The target was the chaperone protein SigE from Salmonella typhimurium.

Target sequence: MESLLNRLYDALGLDAPEDEPLLIIDDGIQVYFNESDHTLEMCCPFMPLPDDILTLQHFLRLNYTSAVTIGADADNTALVALYRLPQTSTEEEALTGFELFISNVKQLKEHYA

Starting minibinder: SNKSKEGKQSLVGGRPSPVQNYTIELILPLTVLYTLVKNNEKYFTEEELEEIFDSIEELKEKAKAAETEEELDEVAEELEELIDYALSILEARQ

Computed backbone of the complex, before any changes:
């Protein structure tokens, strides 16, 4: 059965994804996809990682109400937005999730980057 | 063979072509419209729902099949009309 990422790319009118999938939207939103057996993950770095504790605490608290997860990348260079879908999702759920993800990243970049 | 199958050179550095990017920019609001109408089904008749959902799918297919910006401009105009139609129903009945 075709993977959820392949179905999402088809739904967006794109050719099949490469081995380390990256999609660049609106000249600056870089979406990295990661698949596991159970999950399709979308990840977008949206600003440099702040070094002041009050700003970091603000983002930690924002996770209470945010539709996307806000964290740091593995190298501690950027704040990232994360969103995860079950591999069992429908194509429409994947499109809705992708649209939600892009919308939230745009808002984060407008408010904070 | 088919360009999408033989075009295994996916996006160069993750970048859609200008036409592909325009396609994505139309599919996203079509997805929003689907969600809006789906969440407000009680304000539409069954016939109106069928018409709107069929139109959404047709416009998604037209956007994916388009090879030029001019073709996508036509989809954008039809999308605007469909949004206006759905919103007029919601405004009148909400």

All structures and binding outcomes described here were computed predictions, not measurements.

Round 1 applied p.Asn21Gln to the binder, and the modelled interface was essentially unchanged, leaving the starting design as the current lead. The original asparagine, in the first helix, grazed target Asp26. The longer glutamine also reached target Ile24 and Ile25, but all these contacts remained marginal.

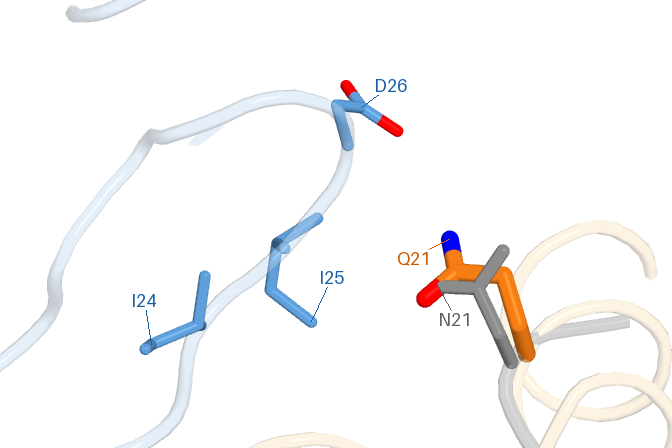
Close-up of p.Asn21Gln with target Ile24, Ile25 and Asp26, showing the old side chain in gray, the new in orange and target residues in blue. The close-ups each come from a single predicted structure, whose polar contacts are dashed; the discussion ignores those that don't recur across predictions.

With p.Gly14Ser + p.Arg15Val + p.Glu57Asn in round 2, the modelled interface deteriorated. In the binder's N-terminal loop, Gly14 had formed a backbone hydrogen bond with Ile24 on a target strand, whereas serine bonded to target Leu22. Valine lost most of the arginine's packing against target Ile24. These losses may have outweighed removing a like charge near target Glu92.

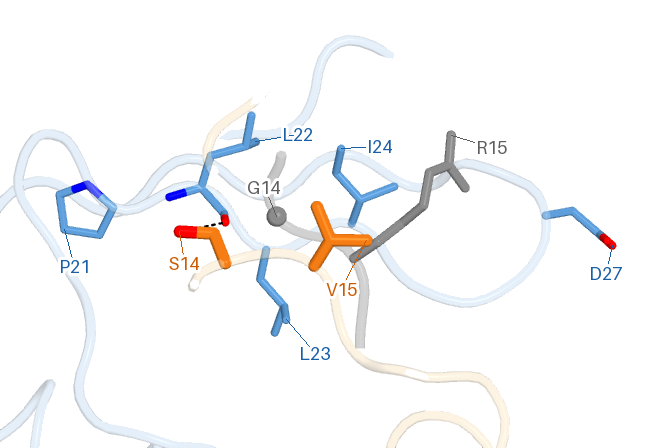
The edits p.Gly14Ser + p.Arg15Val beside target Leu22, Leu23 and Ile24.

Round 3 tested p.Pro16Gly, which was predicted to bind far more weakly. The loop proline had rested against target Leu23, but glycine found no lasting partner. The binder shifted and lost its backbone bond to target Ile24, suggesting that the proline ring supplied both nonpolar packing and the rigidity to align the loop.

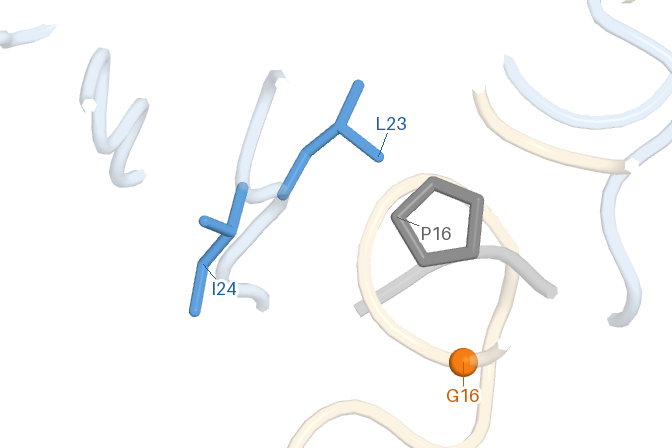
The edit p.Pro16Gly beside target Leu23 and Ile24.

In round 4, p.Gln9His + p.Pro16Leu + p.Val32His made the modelled interface deteriorate. Both histidines kept roughly their predecessors' contacts, while the leucine lay against target Leu14 instead of Leu23. Another nonpolar side chain may therefore be an inadequate substitute for proline, although that edit was not isolated.

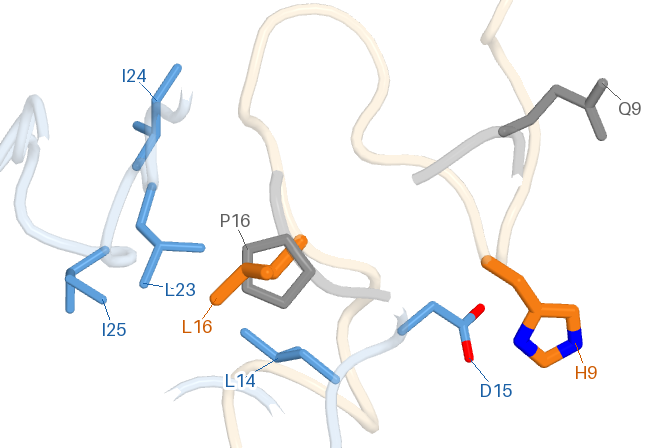
The edits p.Pro16Leu + p.Gln9His with target Leu14, Asp15 and Leu23.

Round 5 combined p.Ser4Asn + p.Asn21Gln + p.Val32Ala, and the modelled interface improved, making this the current lead. In a shifted pose, binder Gln21 hydrogen-bonded to target Asp26, a suitable acceptor for its amide, although binder Lys60 lost its salt bridge to target Glu92. Binder Ala32 still met target Glu99, and Asn4 had no stable partner. Since glutamine alone had changed little, the gain apparently required at least one accompanying edit.

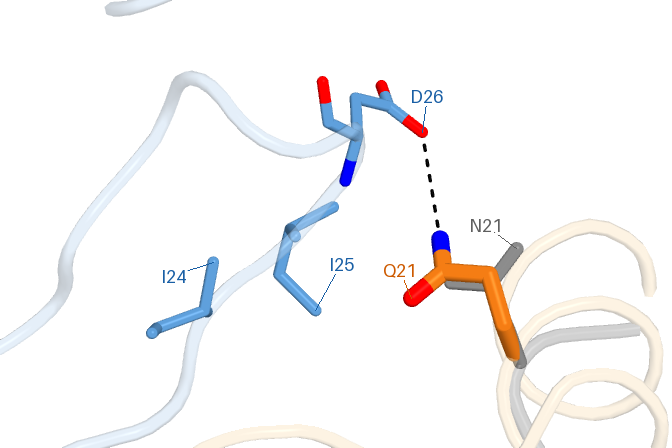
The edit p.Asn21Gln with target Ile24, Ile25 and Asp26.

The round 6 variant, p.Val12Lys + p.Gln20Glu + p.Gln21Thr + p.Thr35Lys, was predicted to bind far more weakly. The lysines formed salt bridges with target Asp15 and Glu99, but the pose moved and the short threonine lost the bond to target Asp26. Added charge pairs apparently could not compensate for the disrupted contacts.

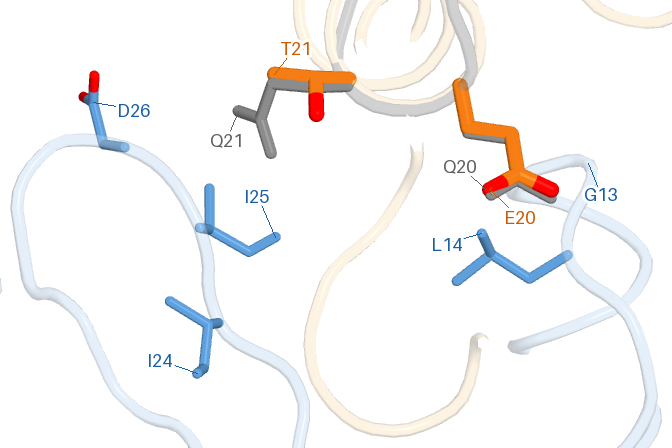
The edits p.Gln20Glu + p.Gln21Thr near target Leu14 and Asp26.

Round 7 introduced p.Gln20Glu + p.Tyr34Trp + p.Leu36Ile + p.Phe44Tyr without appreciably altering predicted binding, and none was kept. Tryptophan gave up the hydrogen bond from binder Tyr34 to target Glu92 while adding packing against target Thr96, possibly an even trade. Binder Glu20 preserved the contact with target Leu14, and the other two positions stayed unengaged.

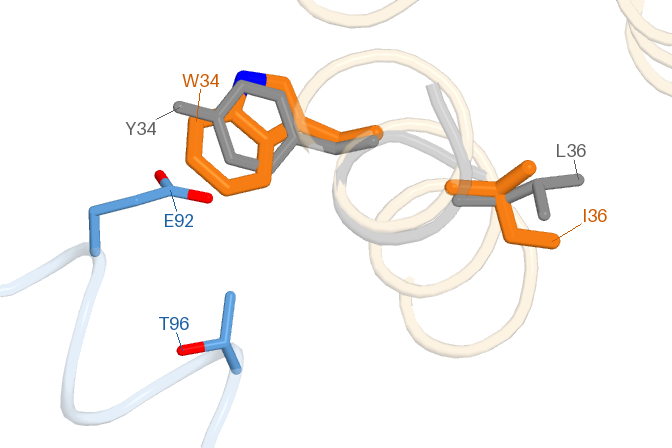
The edits p.Tyr34Trp + p.Leu36Ile with target Glu92 and Thr96.

With p.Lys60Arg in round 8, the modelled interface improved slightly, and the edit entered the current lead. The lysine, in the binder's second helix, had only brushed target Leu95. Arginine restored the salt bridge to target Glu92 as the pose shifted, plausibly because its longer side chain and broad guanidinium group reached the carboxylate more easily.

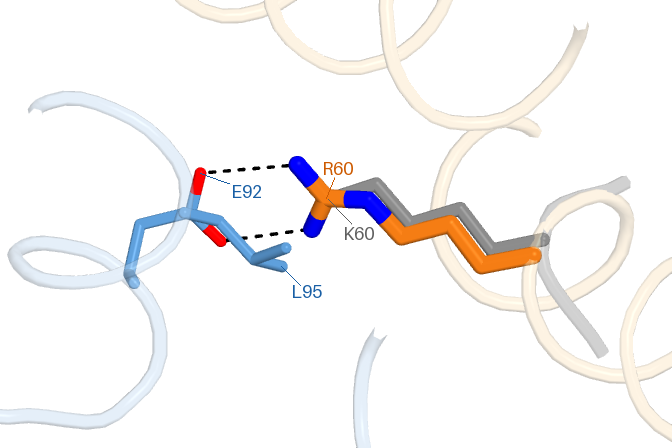
The edit p.Lys60Arg beside target Glu92 and Leu95.

Round 9 tested p.Phe44Tyr alone; predicted binding stayed level, and the edit was dropped. Neither aromatic residue engaged the target from this loop position, so the added hydroxyl had no evident role at the interface.

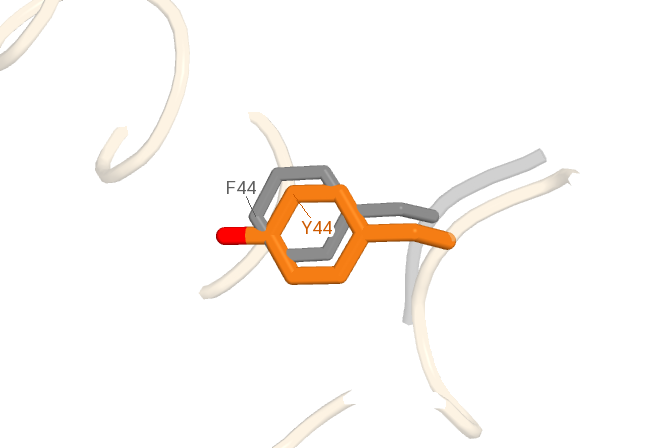
The edit p.Phe44Tyr, with no target residue close enough to draw.

In round 10, p.Thr35Ser left the modelled interface about as favorable as before and was not retained. Both residues merely skimmed target Thr96 from the first helix, suggesting that threonine's extra methyl group contributed little.

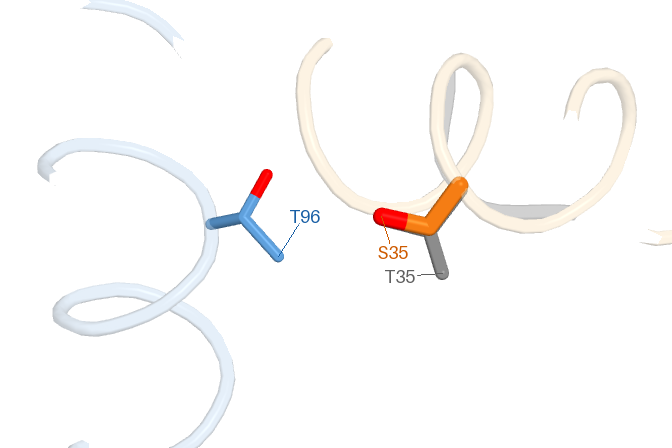
The edit p.Thr35Ser beside target Thr96.

Round 11 brought p.Lys5Arg + p.Pro29Glu + p.Thr35Ser + p.Asn39Asp, a combination predicted to bind slightly more tightly, which became the current lead. Binder Ile24 gained packing against target Leu12, but no edited residue gained a contact, so the cause was unclear. Replacing a proline may have regularized the first helix, although no variant isolated this.

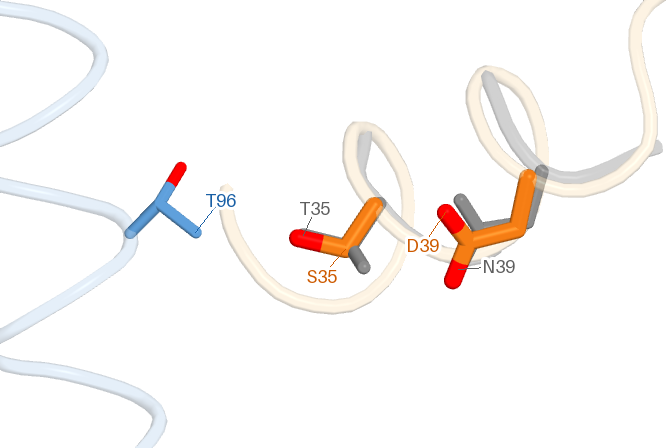
The edits p.Thr35Ser + p.Asn39Asp with target Thr96.

After p.Gln9Phe + p.Leu59Ile + p.Lys64Leu in round 12, the modelled interface deteriorated. Binder Lys64 had stretched from the second helix across target Ala11, Leu12 and Gly13, which the shorter, branched leucine scarcely reached. The salt bridge from binder Arg60 also disappeared. Binder Ile59 stayed unengaged, and backbone bonds from Phe9 to target Gly13 and Asp15 apparently did not make up the difference.

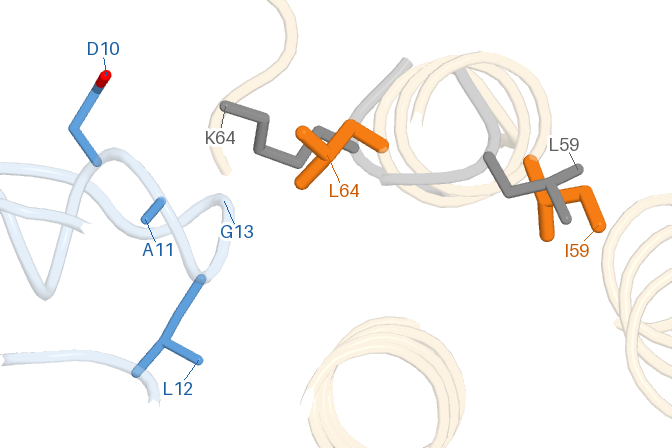
The edits p.Lys64Leu + p.Leu59Ile with target Asp10, Ala11, Leu12 and Gly13.

Round 13 tried p.Gln9His, which was predicted to bind about as tightly as the current lead and was not adopted. This loop position exchanged a backbone hydrogen bond to target Asp15 for a hydrogen bond and packing with target Glu18, seemingly of similar value.

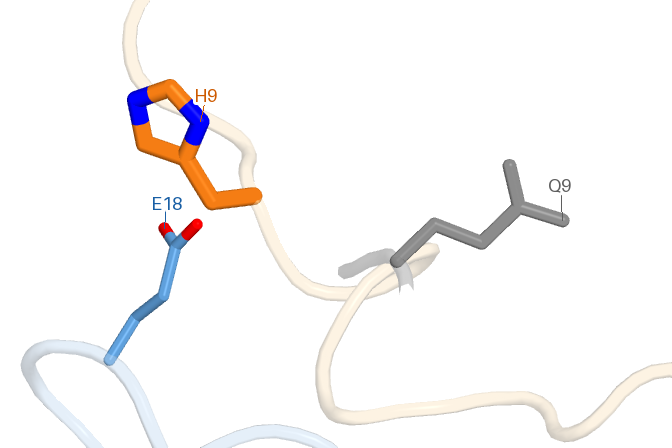
The edit p.Gln9His near target Glu18, with the old binder superimposed on the new pose.

In round 14, p.Arg15Lys + p.Gln21Asn + p.Arg60Lys caused the modelled interface to deteriorate. Each edit preserved chemical character but shortened the side chain. Packing against target Ile24 faded, and the hydrogen bond to target Asp26 and salt bridge to Glu92 were lost, suggesting that reach mattered alongside charge and polarity.

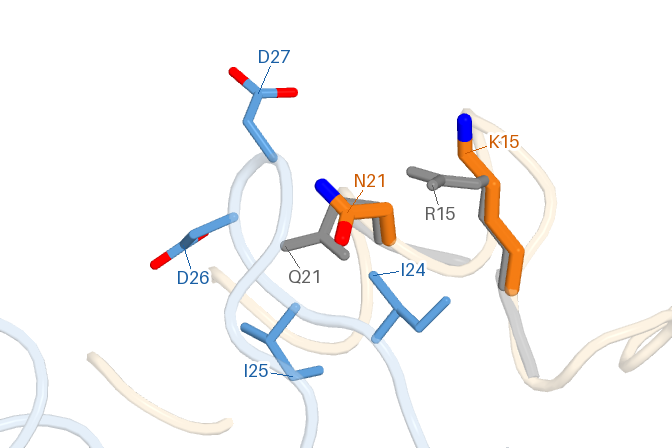
The edits p.Gln21Asn + p.Arg15Lys with target Ile24, Ile25, Asp26 and Asp27.

The design carrying p.Pro16Gly + p.Ser17Asn + p.Gln21Asp + p.Arg60Lys in round 15 was predicted to bind far more weakly. As in round 3, the loop lost its packing against target Leu23 and its backbone bond to target Ile24. Aspartate replaced a hydrogen-bond donor with a presumably repulsive charge near target Asp27, and lysine again failed to pair with target Glu92.

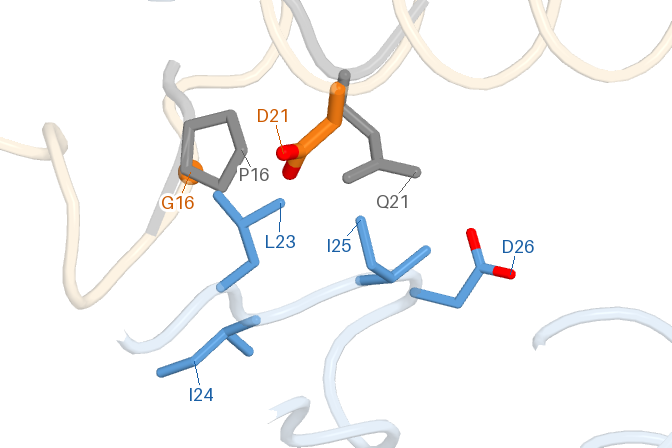
The edits p.Gln21Asp + p.Pro16Gly with target Leu23, Ile24, Ile25 and Asp26.

Round 16 applied p.Gly13Phe + p.Gln21Tyr + p.Ser35His + p.Lys64Phe, and the modelled interface deteriorated sharply. The binder could not be placed reliably, so its contacts offered no explanation. All the edits introduced bulky rings, including where binder Gln21 and Lys64 had engaged the target, but none could be blamed individually.

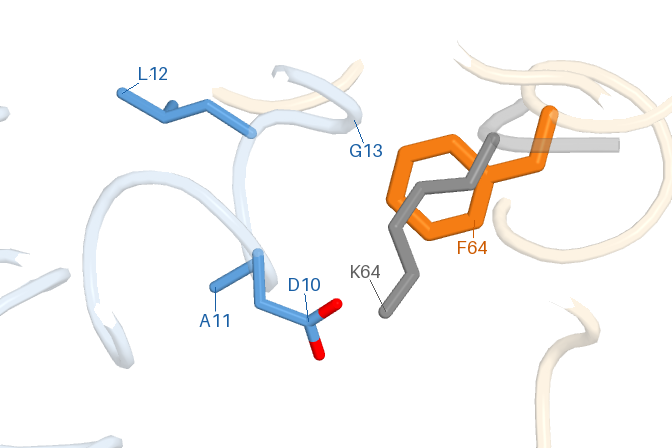
The edit p.Lys64Phe with target Asp10, Ala11, Leu12 and Gly13.

With p.Gly13Val + p.Ile24Phe + p.Arg60Lys in round 17, the design was predicted to bind far more weakly. Binder Ile24, in the first helix, had nestled against target Leu12, Leu14 and Ile25. Phenylalanine additionally reached target Leu23 and Phe98, and valine met target Glu18, yet binder Arg15, Gln20 and Thr31 each lost packing, and the salt bridge to target Glu92 vanished. The ring may have crowded this hydrophobic patch, though its effect was not separable from the other edits.

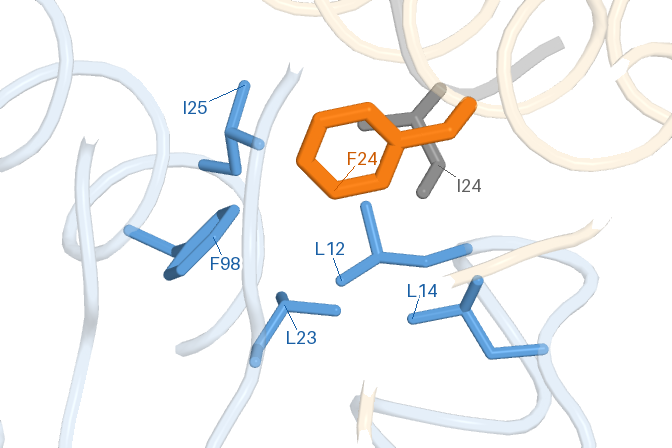
The edit p.Ile24Phe among target Leu12, Leu14, Leu23, Ile25 and Phe98.

The best design overall came from round 11 and was predicted to bind far more tightly than the starting minibinder, with a confidently modelled interface. It carried p.Ser4Asn + p.Lys5Arg + p.Asn21Gln + p.Pro29Glu + p.Val32Ala + p.Thr35Ser + p.Asn39Asp + p.Lys60Arg.

Final sequence: SNKNREGKQSLVGGRPSPVQQYTIELILELTALYSLVKDNEKYFTEEELEEIFDSIEELREKAKAAETEEELDEVAEELEELIDYALSILEARQ

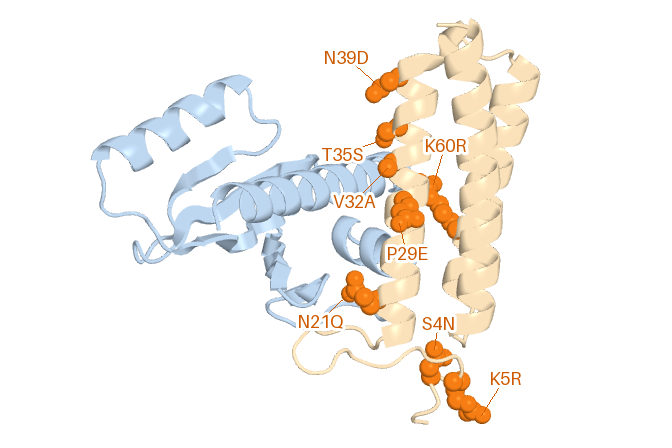
The whole final complex, with the target in pale blue, the binder in pale orange and side chains differing from the start as orange spheres.

Taken together, the predictions favored a binder loop lying along the SigE strand, with Gly14 bonded to the backbone of target Ile24, Arg15 packed against that residue and a rigid Pro16 on target Leu23. In the binder's first helix, aliphatic Ile24, Ile27 and Leu28 covered the nonpolar surface formed by target Leu12, Leu14, Ile25, Phe98 and Ile102, while small binder residues Thr31 and Ala32 met target Glu99. Around this core, the preferred binder side chains were long and polar: Gln21 to donate a hydrogen bond to target Asp26, Arg60 to pair with target Glu92, and Lys64 to span target Ala11 to Gly13.

The clearest change to avoid was glycine at binder position 16. On the less specific evidence of combined edits, the predictions also disfavored shortening the long polar side chains, placing an acid at binder position 21, and introducing aromatic bulk at binder positions 21, 24 or 64.